# Mutating a nanobody against a Rieske domain-containing protein

Target, a Rieske domain-containing protein from unclassified Acidobacteriota (possibly just one domain of it): MAEWVEVARVSDIPSSTTKRVEVRGLALALFNLDGQFFALEDTCPRDEGSLSQGDLFGDLVQCPVEACKYELATGHCITFDARVQAFEVKVEGAAVKVKLD

Starting binder, a 119-residue nanobody: QVQLQESGGGLVQSGGSLRLSCAASRNIVRFDIMGWYRQAPGNQRELVASILGGDIVYYVDSVKGRFTISRDIAENTVYLQMNSLNPEDTAVYYCKGWSDGRLEWDSYWGKGTQVTVSS

A model of the two together, with the target as the first chain:
């Protein structure tokens, strides 16, 4: 059953920044884009680059190794045939929560 | 305020062609990345093609060989040539641009243009 898991505090992720977290053995990249939060699997499947170390291009994140650009909302790459898992995110109080199975 | 405007949509028979255009309302904003998306009724909006810079292109498998994305950098316009159209290509087509504004990246959607392919 899916459940909402706190993975960070809102204050840990200022606007236009990213944070890597590990929860239940899964590495996630968390993004704050002007108060809207997103969560992607942190590892780029093409080159194993860390998306939390990548640069933001609006609502895209660029993998630092091969320059793949992923949509924050969907995890789909717009530059190559690739995708990462995207996770539902919500903010409750000061907690950033991600929906995990 | 920057707005993207698509044109060139319409009704076409299966096997036909259409050329979509997308232009910014002002030439002050230059887009480093541009893409075409489409949304069929009941589906999520999905990427169709993208272009980085002047000539680095990507296409999703369902349109490879039939669609060509291109751009005119001087006119700040992106095009989608759609050939060999079939009914599954029926959708509202949207352009999207990404630009580095004043110290931060932004993205901008167009308003959409309907493409309808009859059998």

The site comprised target strand residues L56, F57, L60, K69 and E71, and loop residues G58, D59 and C77 to D81. Numbering is sequential along each chain and follows no antibody scheme. All structures and effects on binding described here were computed by a model, not measured.

At the start, the binder's CDR2 lay along the target's I78–D81 loop, CDR3 met target F57, D59 and L60, and CDR1 touched target K69. In the binder's framework, Y37 hydrogen-bonded to target E71 and L47 rested on target I78. Each step applied several binder mutations to the parent, the best design up to that point.

## Step 1: S50->E + L52->F + W105->L + S107->Q

The sequence containing these mutations was predicted to bind far more loosely than the parent. The model could not place it reliably, so only the old contacts offered clues. Binder S50, in CDR2, had hydrogen-bonded to the backbone of target I78, and a longer, charged glutamate may not have fitted there. In CDR3, leucine offered target F57 less surface than W105 had.

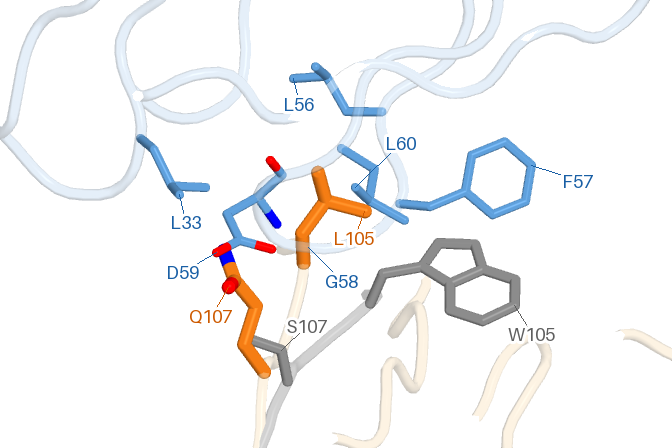
W105->L + S107->Q laid onto the parent's pose near target L56, F57 and D59, with old side chains gray, new ones orange and target residues blue. Here and below, any dashes link polar atoms that lie close in one sampled model; the text counts only contacts that most of the models share.

## Step 2: Y58->K + W105->F + D106->L

Given these mutations, the model expected greatly diminished binding and found no dependable pose. Binder Y58, in CDR2, had spread its ring across target I78, T79, F80 and D81. Lysine could in principle pair with target D81, but it lacks that flat face. Shrinking binder W105 may have added to the loss.

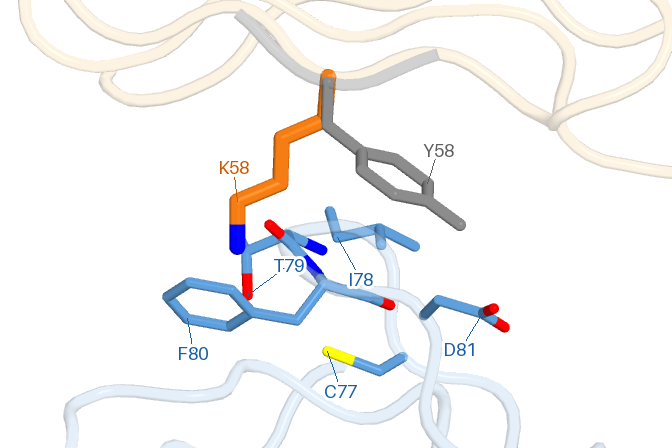
Y58->K laid onto the parent's pose beside target C77 to D81.

## Step 3: I33->L + Y58->H + D106->N

This variant was about level with the parent in predicted binding and was not kept. Binder H58 covered the same target residues as tyrosine, suggesting that a smaller ring could serve. In CDR1, L33 retained the contact with target K69 and also reached target I78 and T79, while N106 gave up the aspartate's faint touch on target G58.

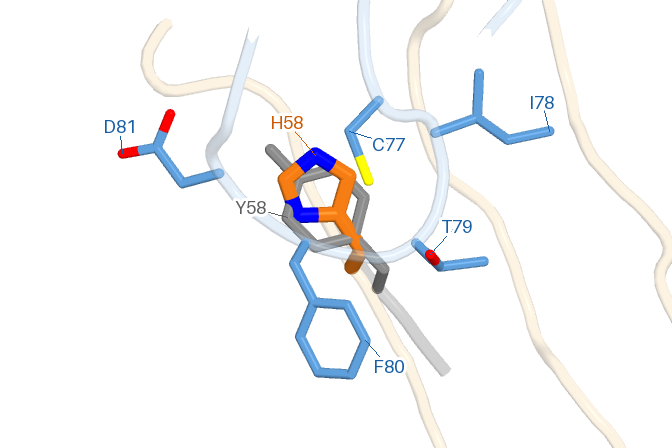
Y58->H beside target C77 to D81.

## Step 4: L52->P + Y58->R + S107->G

The sequence carrying this set was modelled as binding much more loosely, with no trustworthy placement. Binder L52, in CDR2, had rested against target K69 and T79. Proline there removes a backbone NH and could have distorted the loop, while arginine at 58 again replaced a ring with a long, positive chain.

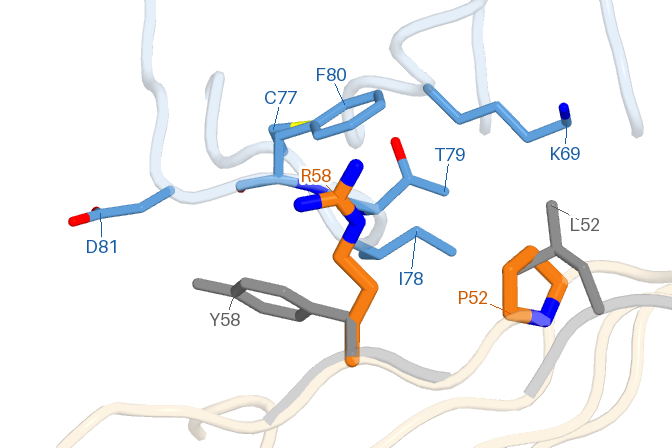
Y58->R + L52->P laid onto the parent's pose near target K69 and I78 to D81.

## Step 5: D32->E + I33->L + L52->I

With these mutations, the model expected essentially unaltered binding, and the parent stayed. Binder E32 reached target F57, which the shorter aspartate had not, and binder W98 also gained contact with it. Binder L33 shifted from target K69 to I78, while I52 left K69 and only grazed T79. The gains and losses may have cancelled.

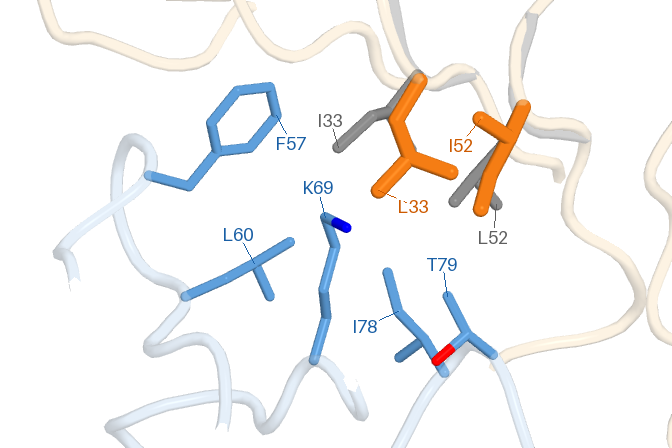
I33->L + L52->I among target F57, L60, K69, I78 and T79.

## Step 6: K96->I + D106->Y + S107->I

This variant was predicted to be a far weaker binder than the parent, and its position on the target was uncertain. Binder K96, at the base of CDR3, had formed a salt bridge with target D59, which isoleucine cannot do. That loss was the likeliest cause, since binder D106 and S107 had only skimmed target G58 and D59, though their bulkier replacements could also have interfered.

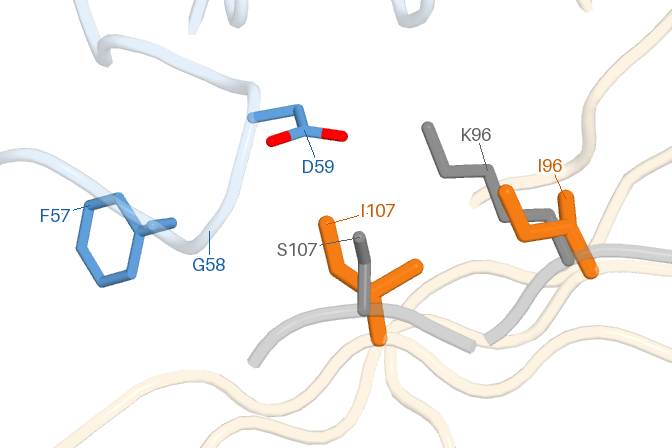
S107->I + K96->I near target F57, G58 and D59.

## Step 7: L52->F + Y58->S + K96->R + D106->W

The sequence containing these changes bound far more loosely in the prediction and had no reliable pose. Serine at binder position 58 was probably too small to cover the target's I78–D81 loop. Arginine preserved the charge at 96, but its different reach and shape may not have suited target D59.

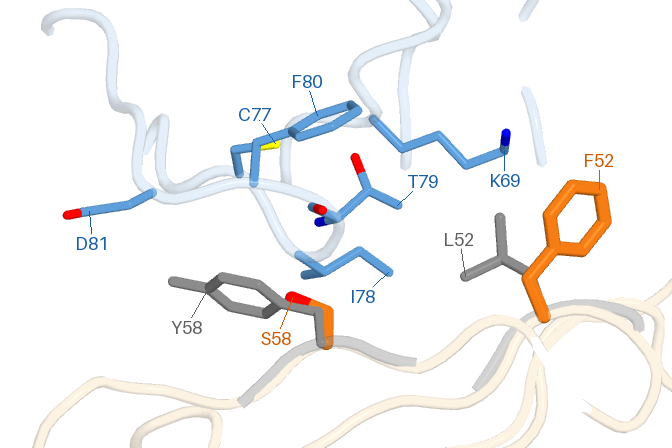
Y58->S + L52->F laid onto the parent's pose near target K69 and I78 to D81.

## Step 8: K96->R + E104->D + W105->K

Given these CDR3 mutations, predicted binding fell sharply, and the model could not settle on an arrangement. Lysine at 105 removed the aromatic partner of target F57, and aspartate at 104 preserved a negative charge that had lain near target D34. K96->R appeared in a second large loss, but again alongside other suspects.

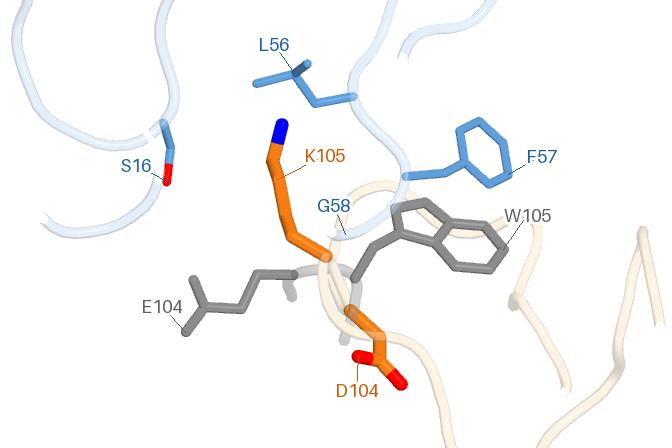
W105->K + E104->D near target S16, L56, F57 and G58.

## Step 9: I28->D + Y58->H + L103->G

This variant was a stronger predicted binder than the parent and replaced it, carrying all three mutations forward. The contacts did not explain the gain. Binder H58 lay on target I78 to D81 just as tyrosine had, and neither position 28 in CDR1 nor 103 in CDR3 steadily touched the target, before or after. Since Y58->H had also been part of neutral step 3, an indirect effect on loop shape was one possibility.

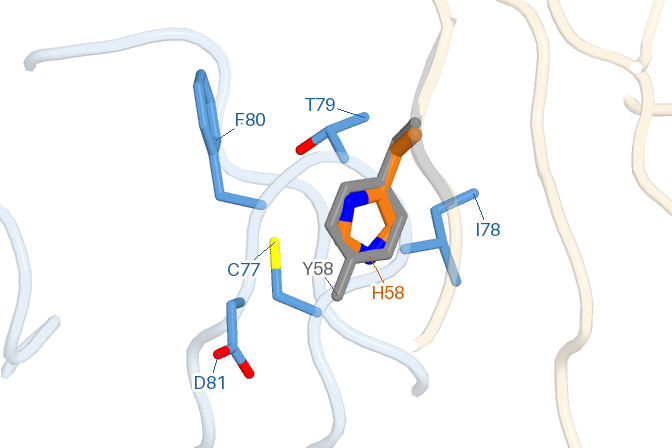
Y58->H against target C77 to D81.

## Step 10: I56->S + E104->R + S107->V

The sequence with these mutations was predicted to bind more tightly and became the new parent. Binder E104 had only brushed target S16, whereas R104 formed a salt bridge with target D34, a natural partner for a positive side chain. Binder V107 settled against target G58, where serine had made only glancing contact. Either could have contributed, despite binder W105 losing a contact with target L56. Binder position 56 made no lasting contact in either form.

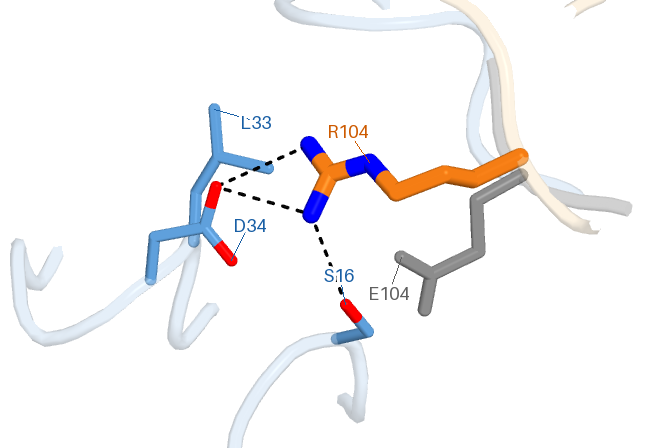
E104->R near target S16, L33 and D34.

## Step 11: H58->N + R104->L + V107->A

For this set, the model expected greatly diminished binding. Binder N58 hydrogen-bonded to the backbone of target I78 and still touched I78 and T79, but no longer covered F80 and D81. Binder L104 lost the bridge to target D34, and A107 left target G58, merely grazing D59. The new hydrogen bond and a regained contact between binder L52 and target K69 apparently could not compensate.

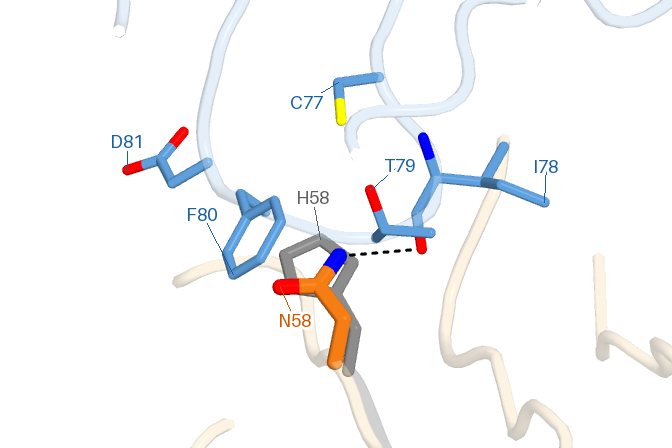
H58->N beside target C77 to D81.

## Step 12: S50->R + L52->T + K96->Y + R104->H

This variant was a much weaker binder by prediction, with no credible pose. It removed the binder's positive partners for target D59 and D34, as tyrosine and histidine are mostly uncharged at neutral pH. It also put a large arginine where binder S50 had approached the backbone of target I78.

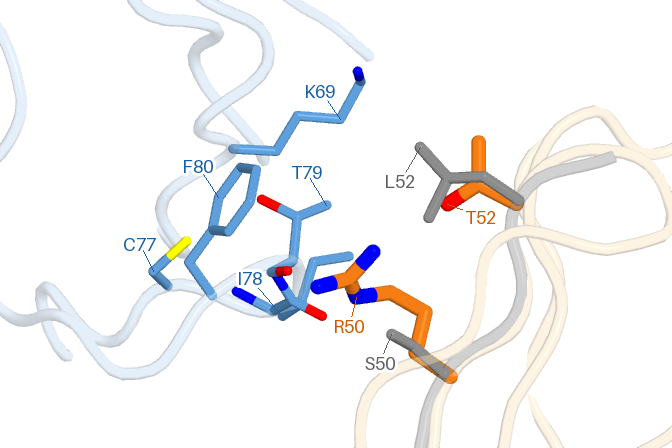
S50->R + L52->T laid onto the parent's pose near target K69 and C77 to F80.

## Step 13: I33->L + L52->E + S99->A + G101->E

The sequence containing these four mutations was computed to bind more tightly, and all were carried into a new parent. Binder L52 had by then been touching only target T79, whereas E52 formed a salt bridge with target K69. Binder L33 moved from target K69 to the hydrophobic I78, and CDR3 positions 99 and 101 had no steady target contact before or after. The bridge was the most plausible source of the gain, as I33->L had appeared in two neutral steps, but it was not tested alone.

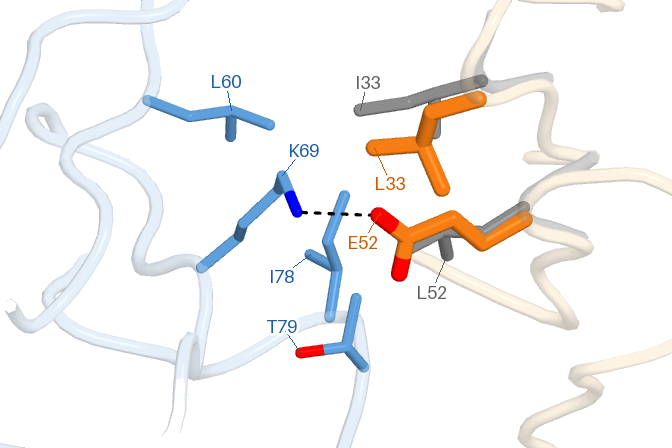
I33->L + L52->E among target L60, K69, I78 and T79.

## Step 14: L33->F + S50->T + E52->D

Given these mutations, the model expected diminished binding. Binder D52 kept the negative charge but lost the bridge to target K69, probably because aspartate is one carbon shorter. Binder F33 lay against target K69 instead of I78. Binder T50 preserved the backbone hydrogen bond and added packing against target I78, making it a less obvious suspect.

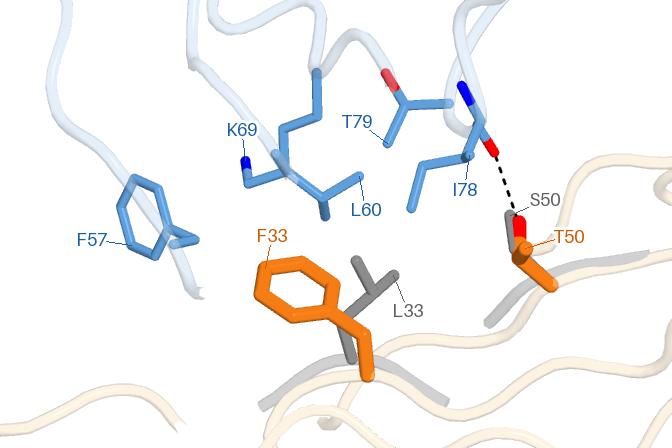
L33->F + S50->T near target F57, L60, K69, I78 and T79.

## Step 15: S50->D + E52->N + W98->F

This variant was predicted to be far weaker than the parent and could not be docked with confidence. Binder W98, in CDR3, had hydrogen-bonded to target D59 while nestling against L60 and I78, and phenylalanine lacks its ring NH. Binder N52 removed the charge facing target K69, and D50 introduced one beside the target's backbone.

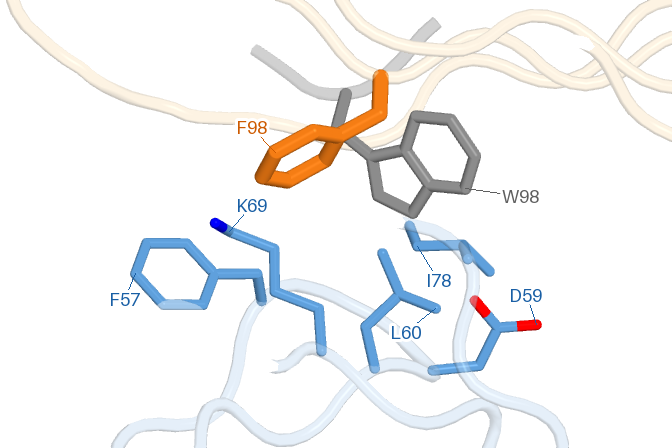
W98->F near target F57, D59, L60, K69 and I78.

## Step 16: L33->M + E52->H + V107->S

The sequence bearing these changes was predicted to bind more loosely. Binder H52 rested on target T79 without bridging to K69, and M33 traded target I78 for L60 and K69. Binder S107 only brushed target D59, where valine had fitted against both G58 and D59. As in step 14, the decline coincided with losing the bridge at 52 and the leucine at 33.

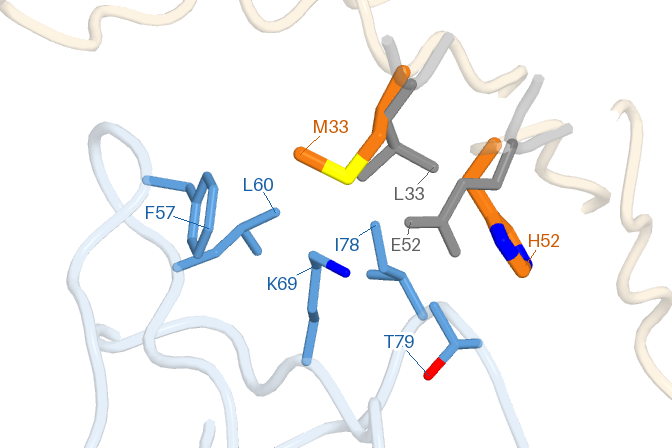
L33->M + E52->H among target F57, L60, K69, I78 and T79.

## Step 17: S50->Y + E52->S + K96->W + W98->P

With these mutations, expected binding dropped steeply, and no convincing pose emerged. Binder K96 and W98 had both held target D59, and both were replaced. The charge facing target K69 went too, and a bulky ring took the place of binder S50. Any of these could have been damaging.

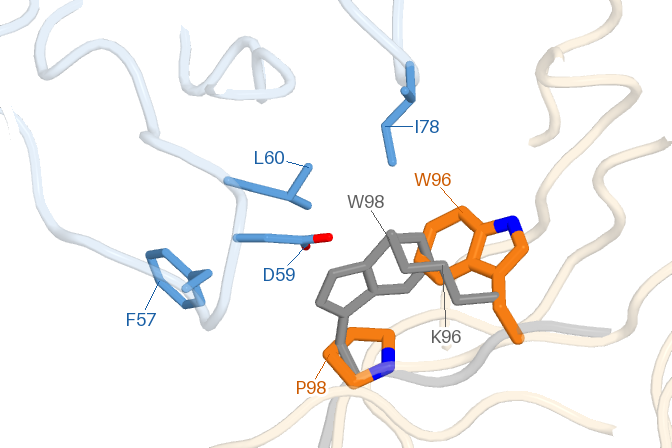
W98->P + K96->W laid onto the parent's pose near target F57, D59, L60 and I78.

## Step 18: L33->H + H58->Y + W98->P

This variant was modelled as a far weaker binder, with no dependable placement. Tyrosine at 58 had fitted in the starting design, so suspicion fell on the other two mutations. Proline could not reproduce binder W98's contacts with target D59, L60 and I78, and histidine at 33 was a more polar neighbor for I78 than leucine.

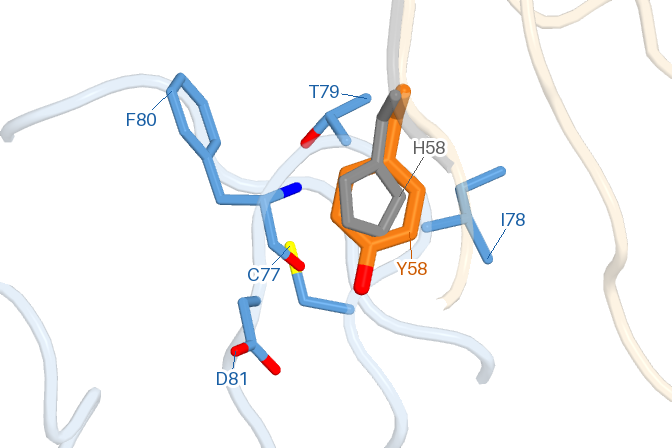
H58->Y laid onto the parent's pose beside target C77 to D81.

## Step 19: L33->M + H58->K + K96->S + V107->I

The sequence containing this set was predicted to bind far more loosely, and its pose was unresolved. It removed both the ring on target I78 to D81 and the lysine paired with target D59, repeating two features of earlier large losses. The effects of binder M33 and I107 could not be separated from these.

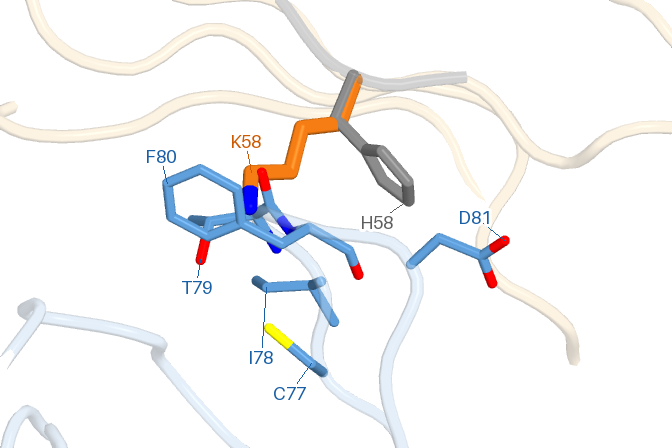
H58->K laid onto the parent's pose beside target C77 to D81.

## The resulting design

The best design overall came from step 13: QVQLQESGGGLVQSGGSLRLSCAASRNDVRFDLMGWYRQAPGNQRELVASIEGGDSVHYVDSVKGRFTISRDIAENTVYLQMNSLNPEDTAVYYCKGWADERGRWDVYWGKGTQVTVSS

It carried I28->D + I33->L + L52->E + I56->S + Y58->H + S99->A + G101->E + L103->G + E104->R + S107->V. Its predicted binding was far better than that of the starting nanobody, though the model was only moderately confident in the interface.

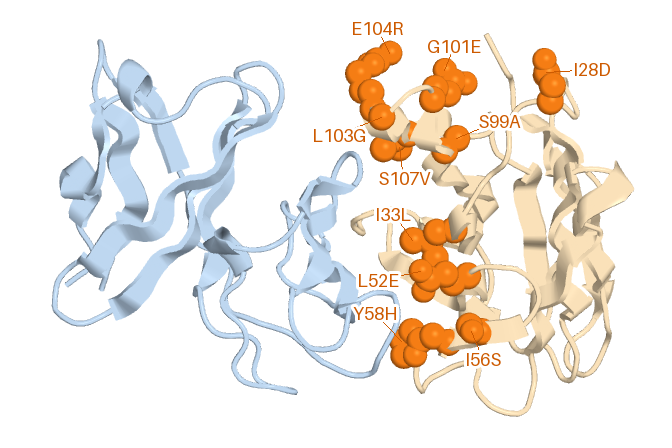
The whole final complex, with the target pale blue, the binder pale orange and side chains that differ from the start as orange spheres.

## What this target wants from a binder

No mutation was tested alone, so these preferences are inferences from groups of changes.

Along the target's I78–D81 loop, the predictions favor a flat ring, histidine or tyrosine, at binder position 58, and a small hydroxyl side chain at 50 to hydrogen-bond with the I78 backbone. In the best design, binder L33 and L47 added hydrophobic contact with target I78, and the unvaried Y37 hydrogen-bonded to target E71.

Around target F57 to L60, they favor keeping binder K96 and W98 on D59 and W105 on F57, with valine at 107 against G58 and D59. Every variant that replaced one of those first three fared far worse.

The predictions also favor opposite charges with enough reach, particularly glutamate at binder position 52 for target K69. Arginine at 104 could pair with target D34, although that bridge was not among the final design's contacts.

They argue against bulky or charged residues at binder position 50, non-aromatic residues at 58, shortening or neutralizing E52, and assuming that arginine can stand in for K96.